Substitutions in a minibinder against an ECF sigma-70 factor from Lachnospiraceae

The binder covered a mostly helical surface of an RNA polymerase sigma-70 factor (ECF subfamily) from Lachnospiraceae, where nonpolar side chains lay among charged ones. The target sequence may represent a single domain of the protein.

Target sequence: MQEFQKLYEKYNQYLYNFMLKLTNSNADLADELTQETFYQVYLSLPKYRGDSSVLTWICAIAKNVCRRYYKKNPATAEFEQIESAFMKDGEVTSMEERAEQKEIFSHAVQEIMGLKEKYRDVLIYRLFFDMSFHEIAEVMGIKENSAKVIYHRGKNMIRERMEGYGDEG

Starting binder, 67 residues: MVKSLLKFLIEILIDLLEKLKKNGNSSGSIDSMIEILKKAEKEIDKMSVSELFKIIKEAIEVLKENR

A model of the two together, with the target as the first chain:
């Protein structure tokens, strides 16, 4: 599997850093999700036809792994897995403050994951992958200006959802 | 790491507060909160995650009070 080994060597650190951001620096979980992503890449490699860039294809698999993870781990499980990252700021933050921080963070992530695919994907790439709009455009097969427009519209959708935030909780 | 998301939220909160100000809600608390958020956005690399969450929570409270 020399083709797979090349993909792993080229992209493993990039995907691990993405998973660290998604799991709020939970290194064990990030490692687990990274390995699951490469396992799915390995299983899917015979079906890859080169229709899109390798990065586009791997990112699509990574997004699906993350989406399945969040779907199987509802908000309660998300508290436990996100908590370690928030608690790493140490003794300055009380238990009540940490609970509020987790609520704000989890709500924002859930709102992004609930957007329609193209808006969700651009926000994920931008905010969690730290991709430039040039890189996002390459992954999605669109023009760079289109990626910027989609990002702006996705941001506006989140803004509208946030106008009611805090009224209920 | 979390700061990319927090910066995104700060940008949104600035937009919402500026919208309230434009609609005639020119209270001192809205003006003060916008200034705080803009400073936090500019200095985000120097600020702790706890400080940023406190600012975000305060901005949400100001929005609720002026809706």
């Amino acid at each position: 599997m020399q083709e797979f080994q090349k993909l792993y060597e080229k992209y493993n650190q990039y995907l691990y850093n993405f998973m660290l951001k998604l799991t709020n620096s939970n290194a064990d979980l990030a490692d687990e999700l990274t390995q699951e992503t490469f396992y799915q890449v390995y299983l899917s490699l015979p079906k890859y036809r080169g229709d899109s860039s390798v990065l586009t294809w791997i990112c699509a698999i990574a997004k699906n792994v993350c989406r399945r993870y969040y779907k199987k781990n509802p908000a309660t499980a998300e508290f436990e897995q996100i908590e370690s990252a928030f608690m790493k700021d140490g003794e300055v933050t009380s238990m009540e403050e940490r609970a509020e921080q987790k609520e704000i963070f989890s709500h924002a992530v859930q709102e992004i994951m609930g957007l329609k695919e193209k808006y969700r994907d651009v926000l994920i790439y931008r905010l969690f992958f730290d991709m430039s709009f040039h890189e996002i455009a390459e992954v999605m097969g669109i023009k760079e200006n289109s990626a910027k427009v989609i990002y702006h519209r996705g941001k506006n959708m989140i803004r509208e959802r946030m106008e009611g935030y805090g009224d209920e909780g | 790491m979390v700061k990319s998301l927090l910066k995104f939220l700060i940008e949104i909160l600035i937009d919402l507060l500026e919208k309230l100000k434009k609609n005639g809600n020119s209270s001192g608390s809205i003006d003060s909160m916008i200034e705080i958020l803009k400073k936090a956005e500019k200095e985000i690399d120097k600020m702790s995650v706890s400080e940023l969450f406190k600012i975000i929570k305060e901005a949400i409270e100001v929005l609720k009070e002026n809706r």

Helix 1 of the binder lay across target Phe105, Leu127 and the stretch from Tyr151 to Glu163. Helix 3 and the C-terminus ran from target Glu100 and Ile104 to Asp167. All structures and effects on binding were computed, and so are plausible estimates rather than measurements. Each mutant was made from, and compared with, the best design up to that point, called the incumbent.

Mutant 1. S50D replaced a serine in binder helix 3 that only grazed target Thr93 and Gln101. The substitution pushed predicted binding sharply downward, and the starting design stayed the incumbent. No reliable placement of the binder emerged. The new negative charge may have been unwelcome near acidic target residues such as Asp89.

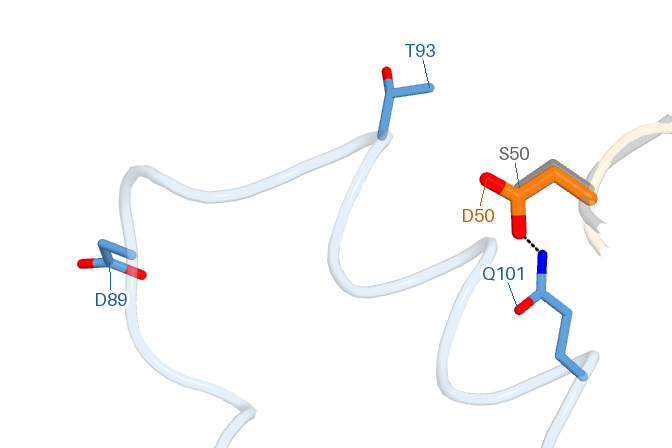
S50D with target Asp89, Thr93 and Gln101; in the close-ups the old side chain is gray, the new one orange and the target's residues blue. Each close-up shows one of several predicted models, with close polar atoms joined by dashes; some don't hold up in repeat predictions, and the text doesn't count them.

Mutant 2. F53W+I60L altered binder Phe53, which rested against target Gln101, Ile104 and Phe105, and Ile60, which met target Tyr165. Following these substitutions, the complex showed impaired predicted binding, and the pair was dropped. Trp53 kept the same partners and Leu60 added Ile104, but binder Ile12 lost target Met162. The altered shapes may have disturbed the seating of helix 1.

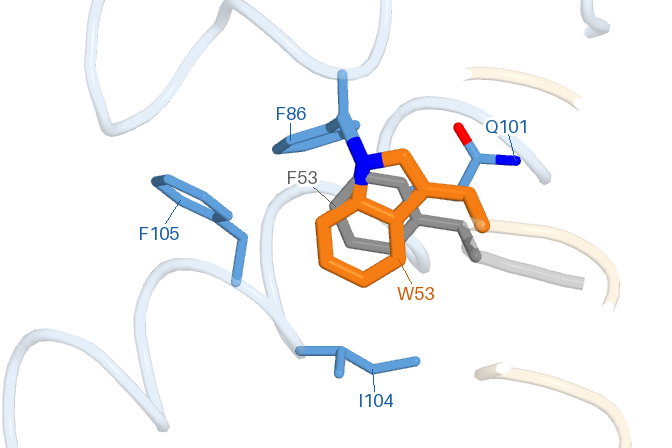
F53W with target Phe86, Gln101, Ile104 and Phe105.

Mutant 3. Here D15E was examined, lengthening a binder side chain that formed a salt bridge with target Arg159. Predicted binding was essentially unaffected, and the incumbent stood. Glu15 kept the bridge and also lay against the arginine, suggesting that either acid could serve.

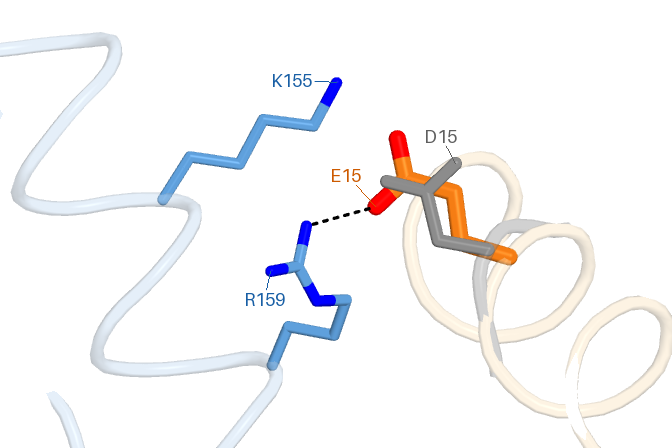
D15E with target Lys155 and Arg159.

Mutant 4. F53N+I56F exchanged the binder's ring at target Gln101, Ile104 and Phe105 for an amide, and put a ring in place of Ile56, which touched Ile104. Grafting the pair onto the incumbent loosened its modelled grip, so it was not kept. Asn53 retained only Gln101, Phe56 met Phe105, the binder shifted, and its Lys57 no longer lay against target Glu100. The relocated ring apparently could not reproduce the original fit.

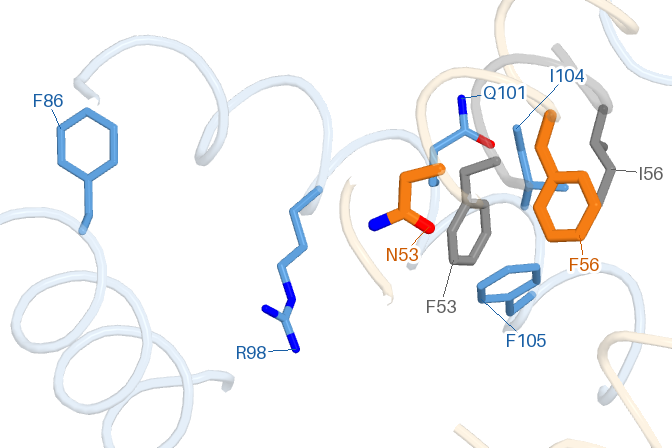
F53N+I56F with target Phe86, Arg98, Gln101, Ile104 and Phe105.

Mutant 5. F8V+D15Y changed binder Phe8, which nestled among target Leu123, Leu127, Tyr151, Lys155 and Ile158, and Asp15, the partner of target Arg159. The mutant's predicted grip was far looser than before, and it was discarded. Its position on the target was uncertain. Valine would probably underfill the pocket and tyrosine could not form the salt bridge, but their effects were not separated.

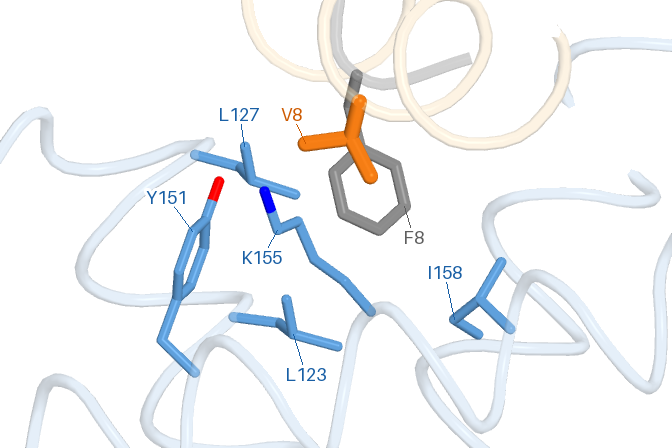
F8V with target Leu123, Leu127, Tyr151, Lys155 and Ile158.

Mutant 6. E11Q+K64R neutralized binder Glu11, which was bridged to target Lys155, and enlarged Lys64, which lay against target Gly166. The pair was likely a major setback for predicted binding and was set aside. No dependable complex was obtained. Loss of the charge pair was a plausible cause, although the bulkier arginine could also have contributed.

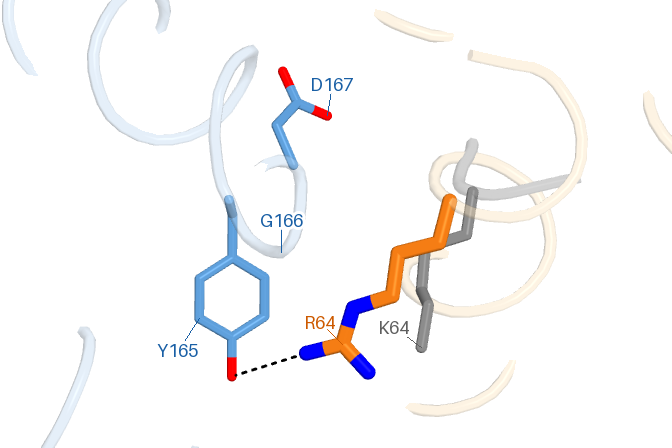
K64R with target Tyr165, Gly166 and Asp167.

Mutant 7. F8V+I12L changed the binder's ring in the pocket by target Leu123 and Leu127, together with Ile12, which touched target Lys155, Ile158, Arg159 and Met162. Computed binding fell steeply, and the incumbent remained. The binder could not be placed with confidence. The shared F8V suggested a common cause with mutant 5, without clearing I12L.

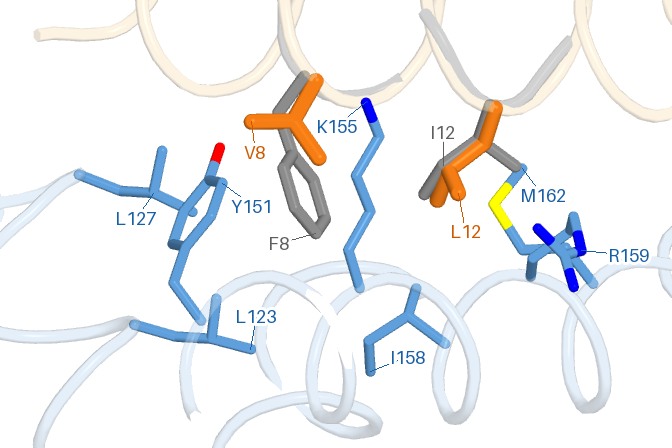
I12L+F8V, laid onto the earlier design's pose, with target Leu123, Leu127, Tyr151, Lys155, Ile158, Arg159 and Met162.

Mutant 8. F53V+R67V shrank binder Phe53, at target Gln101, Ile104 and Phe105, and replaced Arg67, which hydrogen-bonded to the backbone of target Glu163 and Tyr165 and formed a salt bridge with Asp167. The resulting complex showed weaker predicted binding and was not retained. Its geometry was unresolved. Valine presumably offered neither the ring's broad surface nor the arginine's polar bonds.

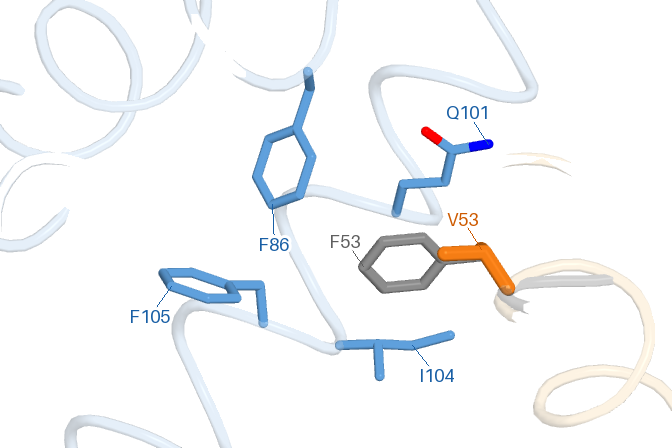
F53V, laid onto the earlier design's pose, with target Phe86, Gln101, Ile104 and Phe105.

Mutant 9. S4T+F8Y added a methyl group to binder Ser4, which touched target Leu127 and hydrogen-bonded to Asp130, and a hydroxyl to Phe8 in the adjoining pocket. Predicted binding was greatly diminished, and neither was kept. No trustworthy pose resulted. The hydroxyl may have been hard to bury in a largely nonpolar pocket, or the threonine may have crowded its site.

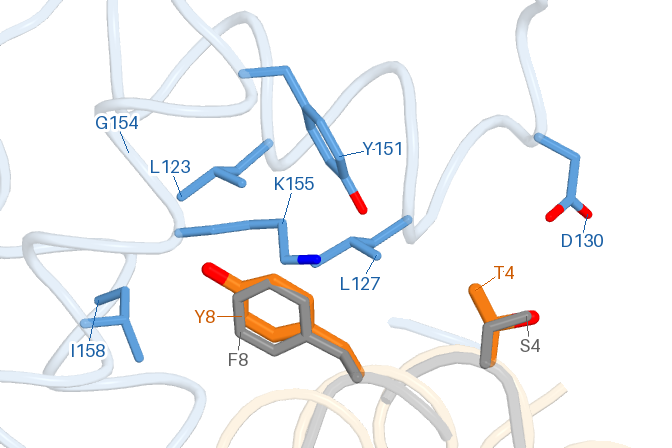
F8Y+S4T with target Leu123, Leu127, Asp130, Tyr151, Gly154, Lys155 and Ile158.

Mutant 10. F53L+E61D replaced the binder's ring at target Gln101, Ile104 and Phe105 and shortened Glu61, which had no lasting target contact. Adding these to the incumbent loosened its predicted hold, and they were rejected. Leu53 reached only Gln101 and Asp61 stayed clear of the target, while binder Leu6 gained Phe105. Lost nonpolar contact at position 53 was the likelier cause, though aspartate also suits helices less well.

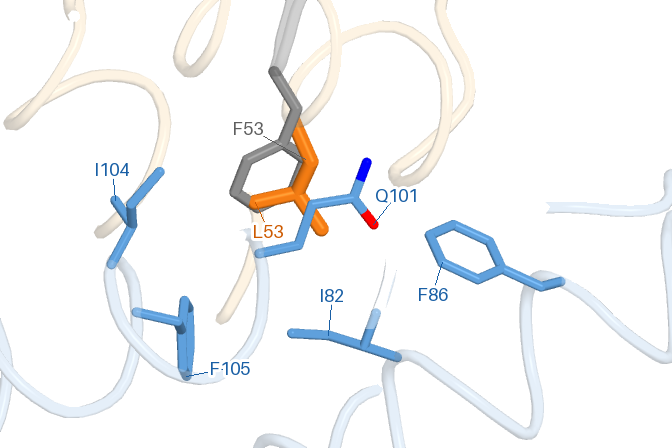
F53L with target Ile82, Phe86, Gln101, Ile104 and Phe105.

Mutant 11. R67Y replaced the binder's terminal arginine, which engaged target Asp167 and the backbone of Glu163 and Tyr165. The mutant's computed grip was much looser than before, and Arg67 was retained. No convincing binding position was found. Tyrosine lacks the charge and multiple hydrogen-bond donors of arginine, which probably secured this end of the interface.

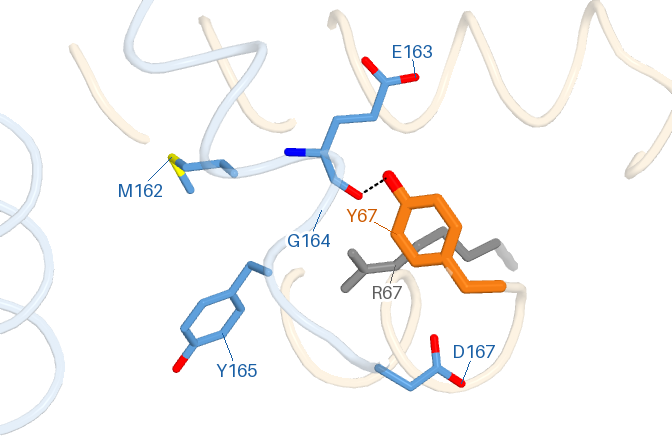
R67Y with target Met162, Glu163, Gly164, Tyr165 and Asp167.

Mutant 12. V2I+D15E enlarged binder Val2, which touched target Phe105, and Asp15, which was bridged to target Arg159. The pair was likely an improvement in predicted binding and became the incumbent. Ile2 kept Phe105 and added Ala85, while Glu15 lay against Arg159 and formed salt bridges with both it and Lys155. Since D15E alone had been neutral, the gain probably came from the larger nonpolar residue or from the combination.

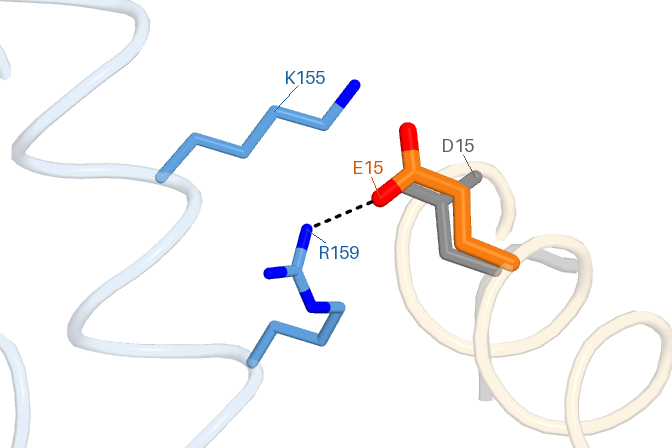
D15E with target Lys155 and Arg159.

Mutant 13. F8Y+K57S added a hydroxyl to the binder's ring in the Leu123 and Leu127 pocket, and shortened Lys57, which lay along target Glu100 in a salt bridge. The substitutions drove predicted binding far downward and were not carried forward. The binder's placement was unreliable. A poorly accommodated hydroxyl would also fit mutant 9, but the loss of the lysine's charge was another possible cause.

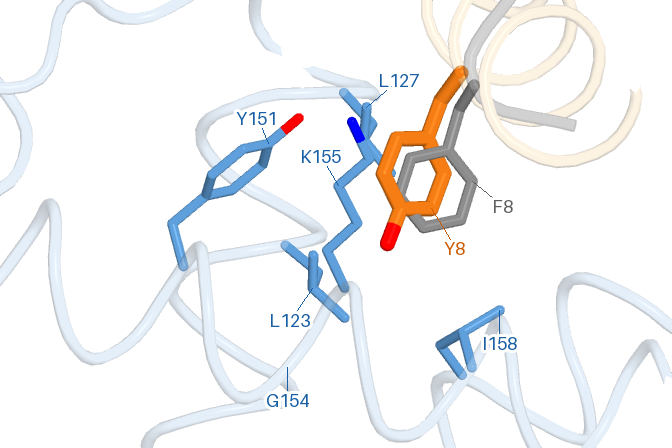
F8Y with target Leu123, Leu127, Tyr151, Gly154, Lys155 and Ile158.

Mutant 14. S48N+F53L changed binder Ser48, a loop residue that brushed target Asp89 and Glu91, and Phe53, at target Gln101, Ile104 and Phe105. Afterward the complex showed severely impaired predicted binding, and the incumbent stood. Asn48 made no persistent contact, and Leu53 again reached only Gln101. As in mutant 10, leucine seemed unable to cover the nonpolar patch, though the contacts did not explain why this drop was larger.

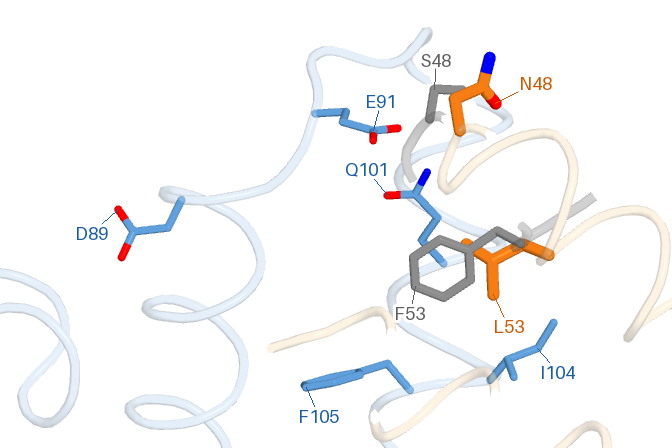
F53L+S48N with target Asp89, Glu91, Gln101, Ile104 and Phe105.

Mutant 15. Here M1G was examined, removing the binder's first side chain, which in the incumbent rested on target Lys21 and Phe128. Predicted binding was greatly enhanced, and this mutant became the incumbent. The backbone of Gly1 hydrogen-bonded to the backbones of target Leu127 and Phe128, and also to Asp130. Removing the methionine's bulk probably let the chain end approach closely enough to make these bonds.

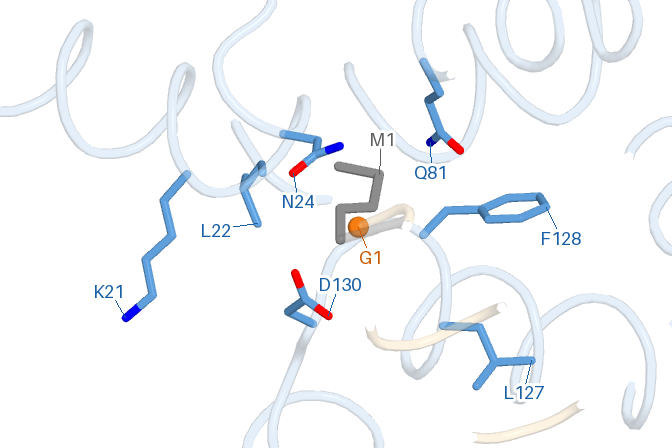
M1G with target Lys21, Leu22, Asn24, Gln81, Leu127, Phe128 and Asp130.

Mutant 16. K19Q took the charge from binder Lys19, which formed a salt bridge with target Glu163. Grafting it onto the incumbent weakened the modelled grip, so the lysine stayed. Gln19 had no stable partner on the target, suggesting that the contact depended on charge and not merely on polarity.

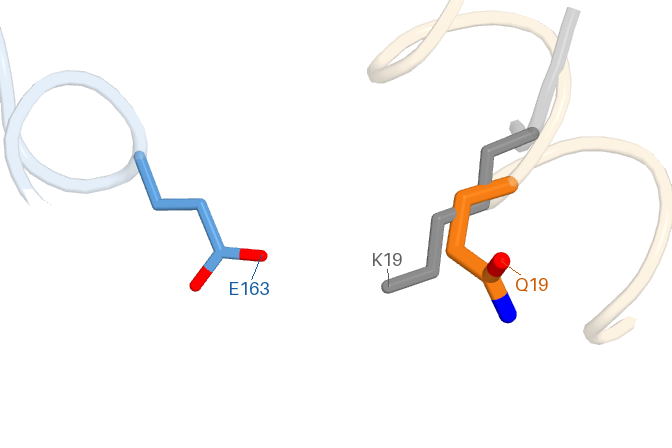
K19Q with target Glu163.

Mutant 17. V49K+K57M placed a charge at binder Val49, which lightly touched target Phe86 and Asp89, and removed one from Lys57, the partner of target Glu100. The mutant's expected grip was far looser than before, and it was dropped. Lys49 found no regular partner, and Met57 lay against Ile104 instead of Glu100. The missing salt bridge could account for this and for mutant 13, although neither isolated it.

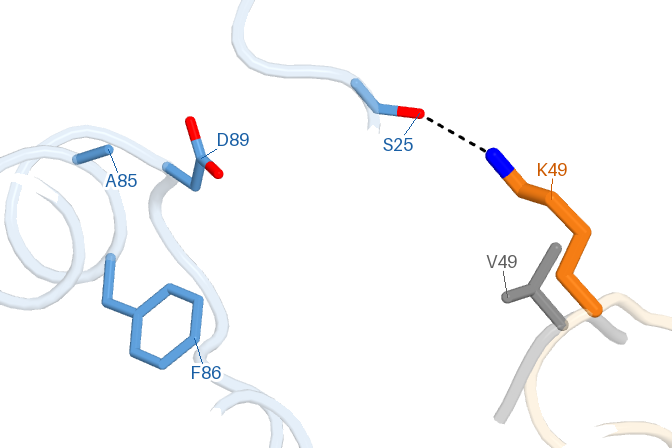
V49K with target Ser25, Ala85, Phe86 and Asp89.

Mutant 18. L9F+L16T changed binder Leu9, which touched target Ala108 and Met162, and Leu16, which touched target Arg159, Met162 and Glu163. In the prediction the pair was a setback for binding, and it was not adopted. Phe9 traded Met162 for Ile158, and Thr16 only skimmed Arg159 and Glu163. Binder Ser50 gained a hydrogen bond to target Gln101, but Ile60 lost Tyr165. Poorer nonpolar coverage around Met162 probably outweighed the new contacts.

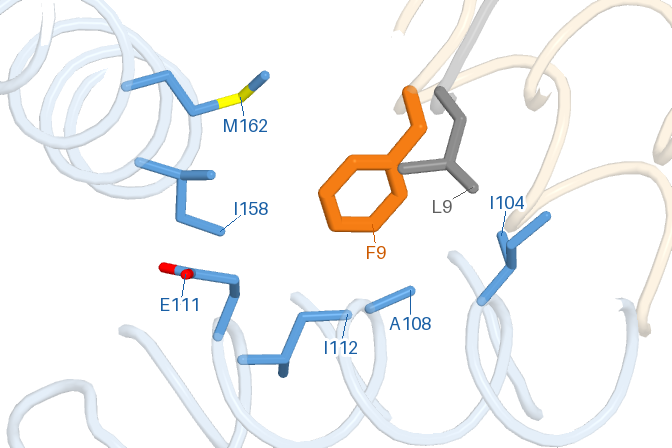
L9F with target Ile104, Ala108, Glu111, Ile112, Ile158 and Met162.

Mutant 19. K54R exchanged one basic residue for another at binder position 54, where lysine was bridged to target Glu97. Predicted binding basically did not move, and the incumbent was kept. Arg54 formed salt bridges with both Glu91 and Glu97, and binder Ser50 met target Phe86. The added contacts brought no evident benefit, perhaps because exposed charge pairs compete with water.

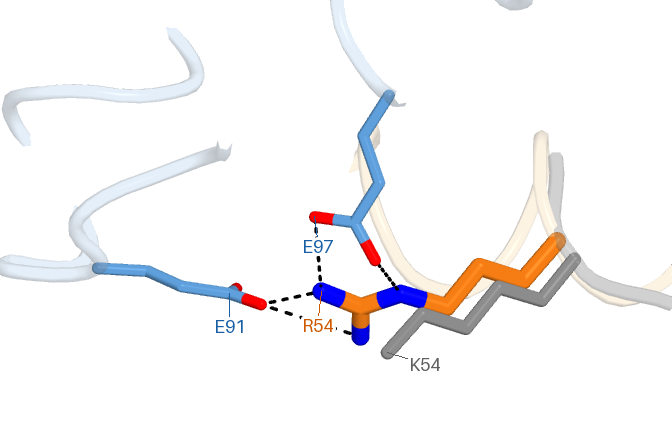
K54R with target Glu91 and Glu97.

The best design overall was mutant 15, carrying M1G+V2I+D15E. Its predicted binding was far better than that of the starting design, and its interface was modelled with confidence.

Final binder: GIKSLLKFLIEILIELLEKLKKNGNSSGSIDSMIEILKKAEKEIDKMSVSELFKIIKEAIEVLKENR

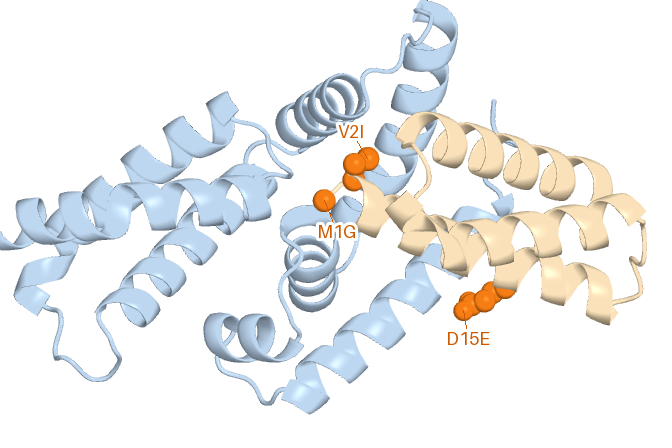
The whole final complex, with the target pale blue, the binder pale orange and the side chains that differ from the start as orange spheres.

The predictions favored a nonpolar core with phenylalanine at binder positions 8 and 53, the first in the pocket of target Leu123, Leu127, Tyr151, Lys155 and Ile158, the second on Gln101, Ile104 and Phe105. Every mutant that altered either ring fared worse, although each carried a second substitution. Aliphatic residues completed this core, with binder Ile2 and Leu5 on target Phe105, and Leu9, Ile12 and Leu16 around Met162.

Around the core, the predictions favored complementary charges: acids at binder positions 11 and 15 for target Lys155 and Arg159, and bases at 19, 54, 57 and 67 for Glu163, Glu97, Glu100 and Asp167. Single substitutions supported Lys19 and Arg67 most directly, while charge-preserving swaps at 15 and 54 were neutral on their own. At the N-terminus, the predictions favored glycine, whose backbone could bond to target Leu127, Phe128 and Asp130. They argued against methionine at position 1, aspartate at 50, reshaping either phenylalanine, and giving up the charge at 19 or 67.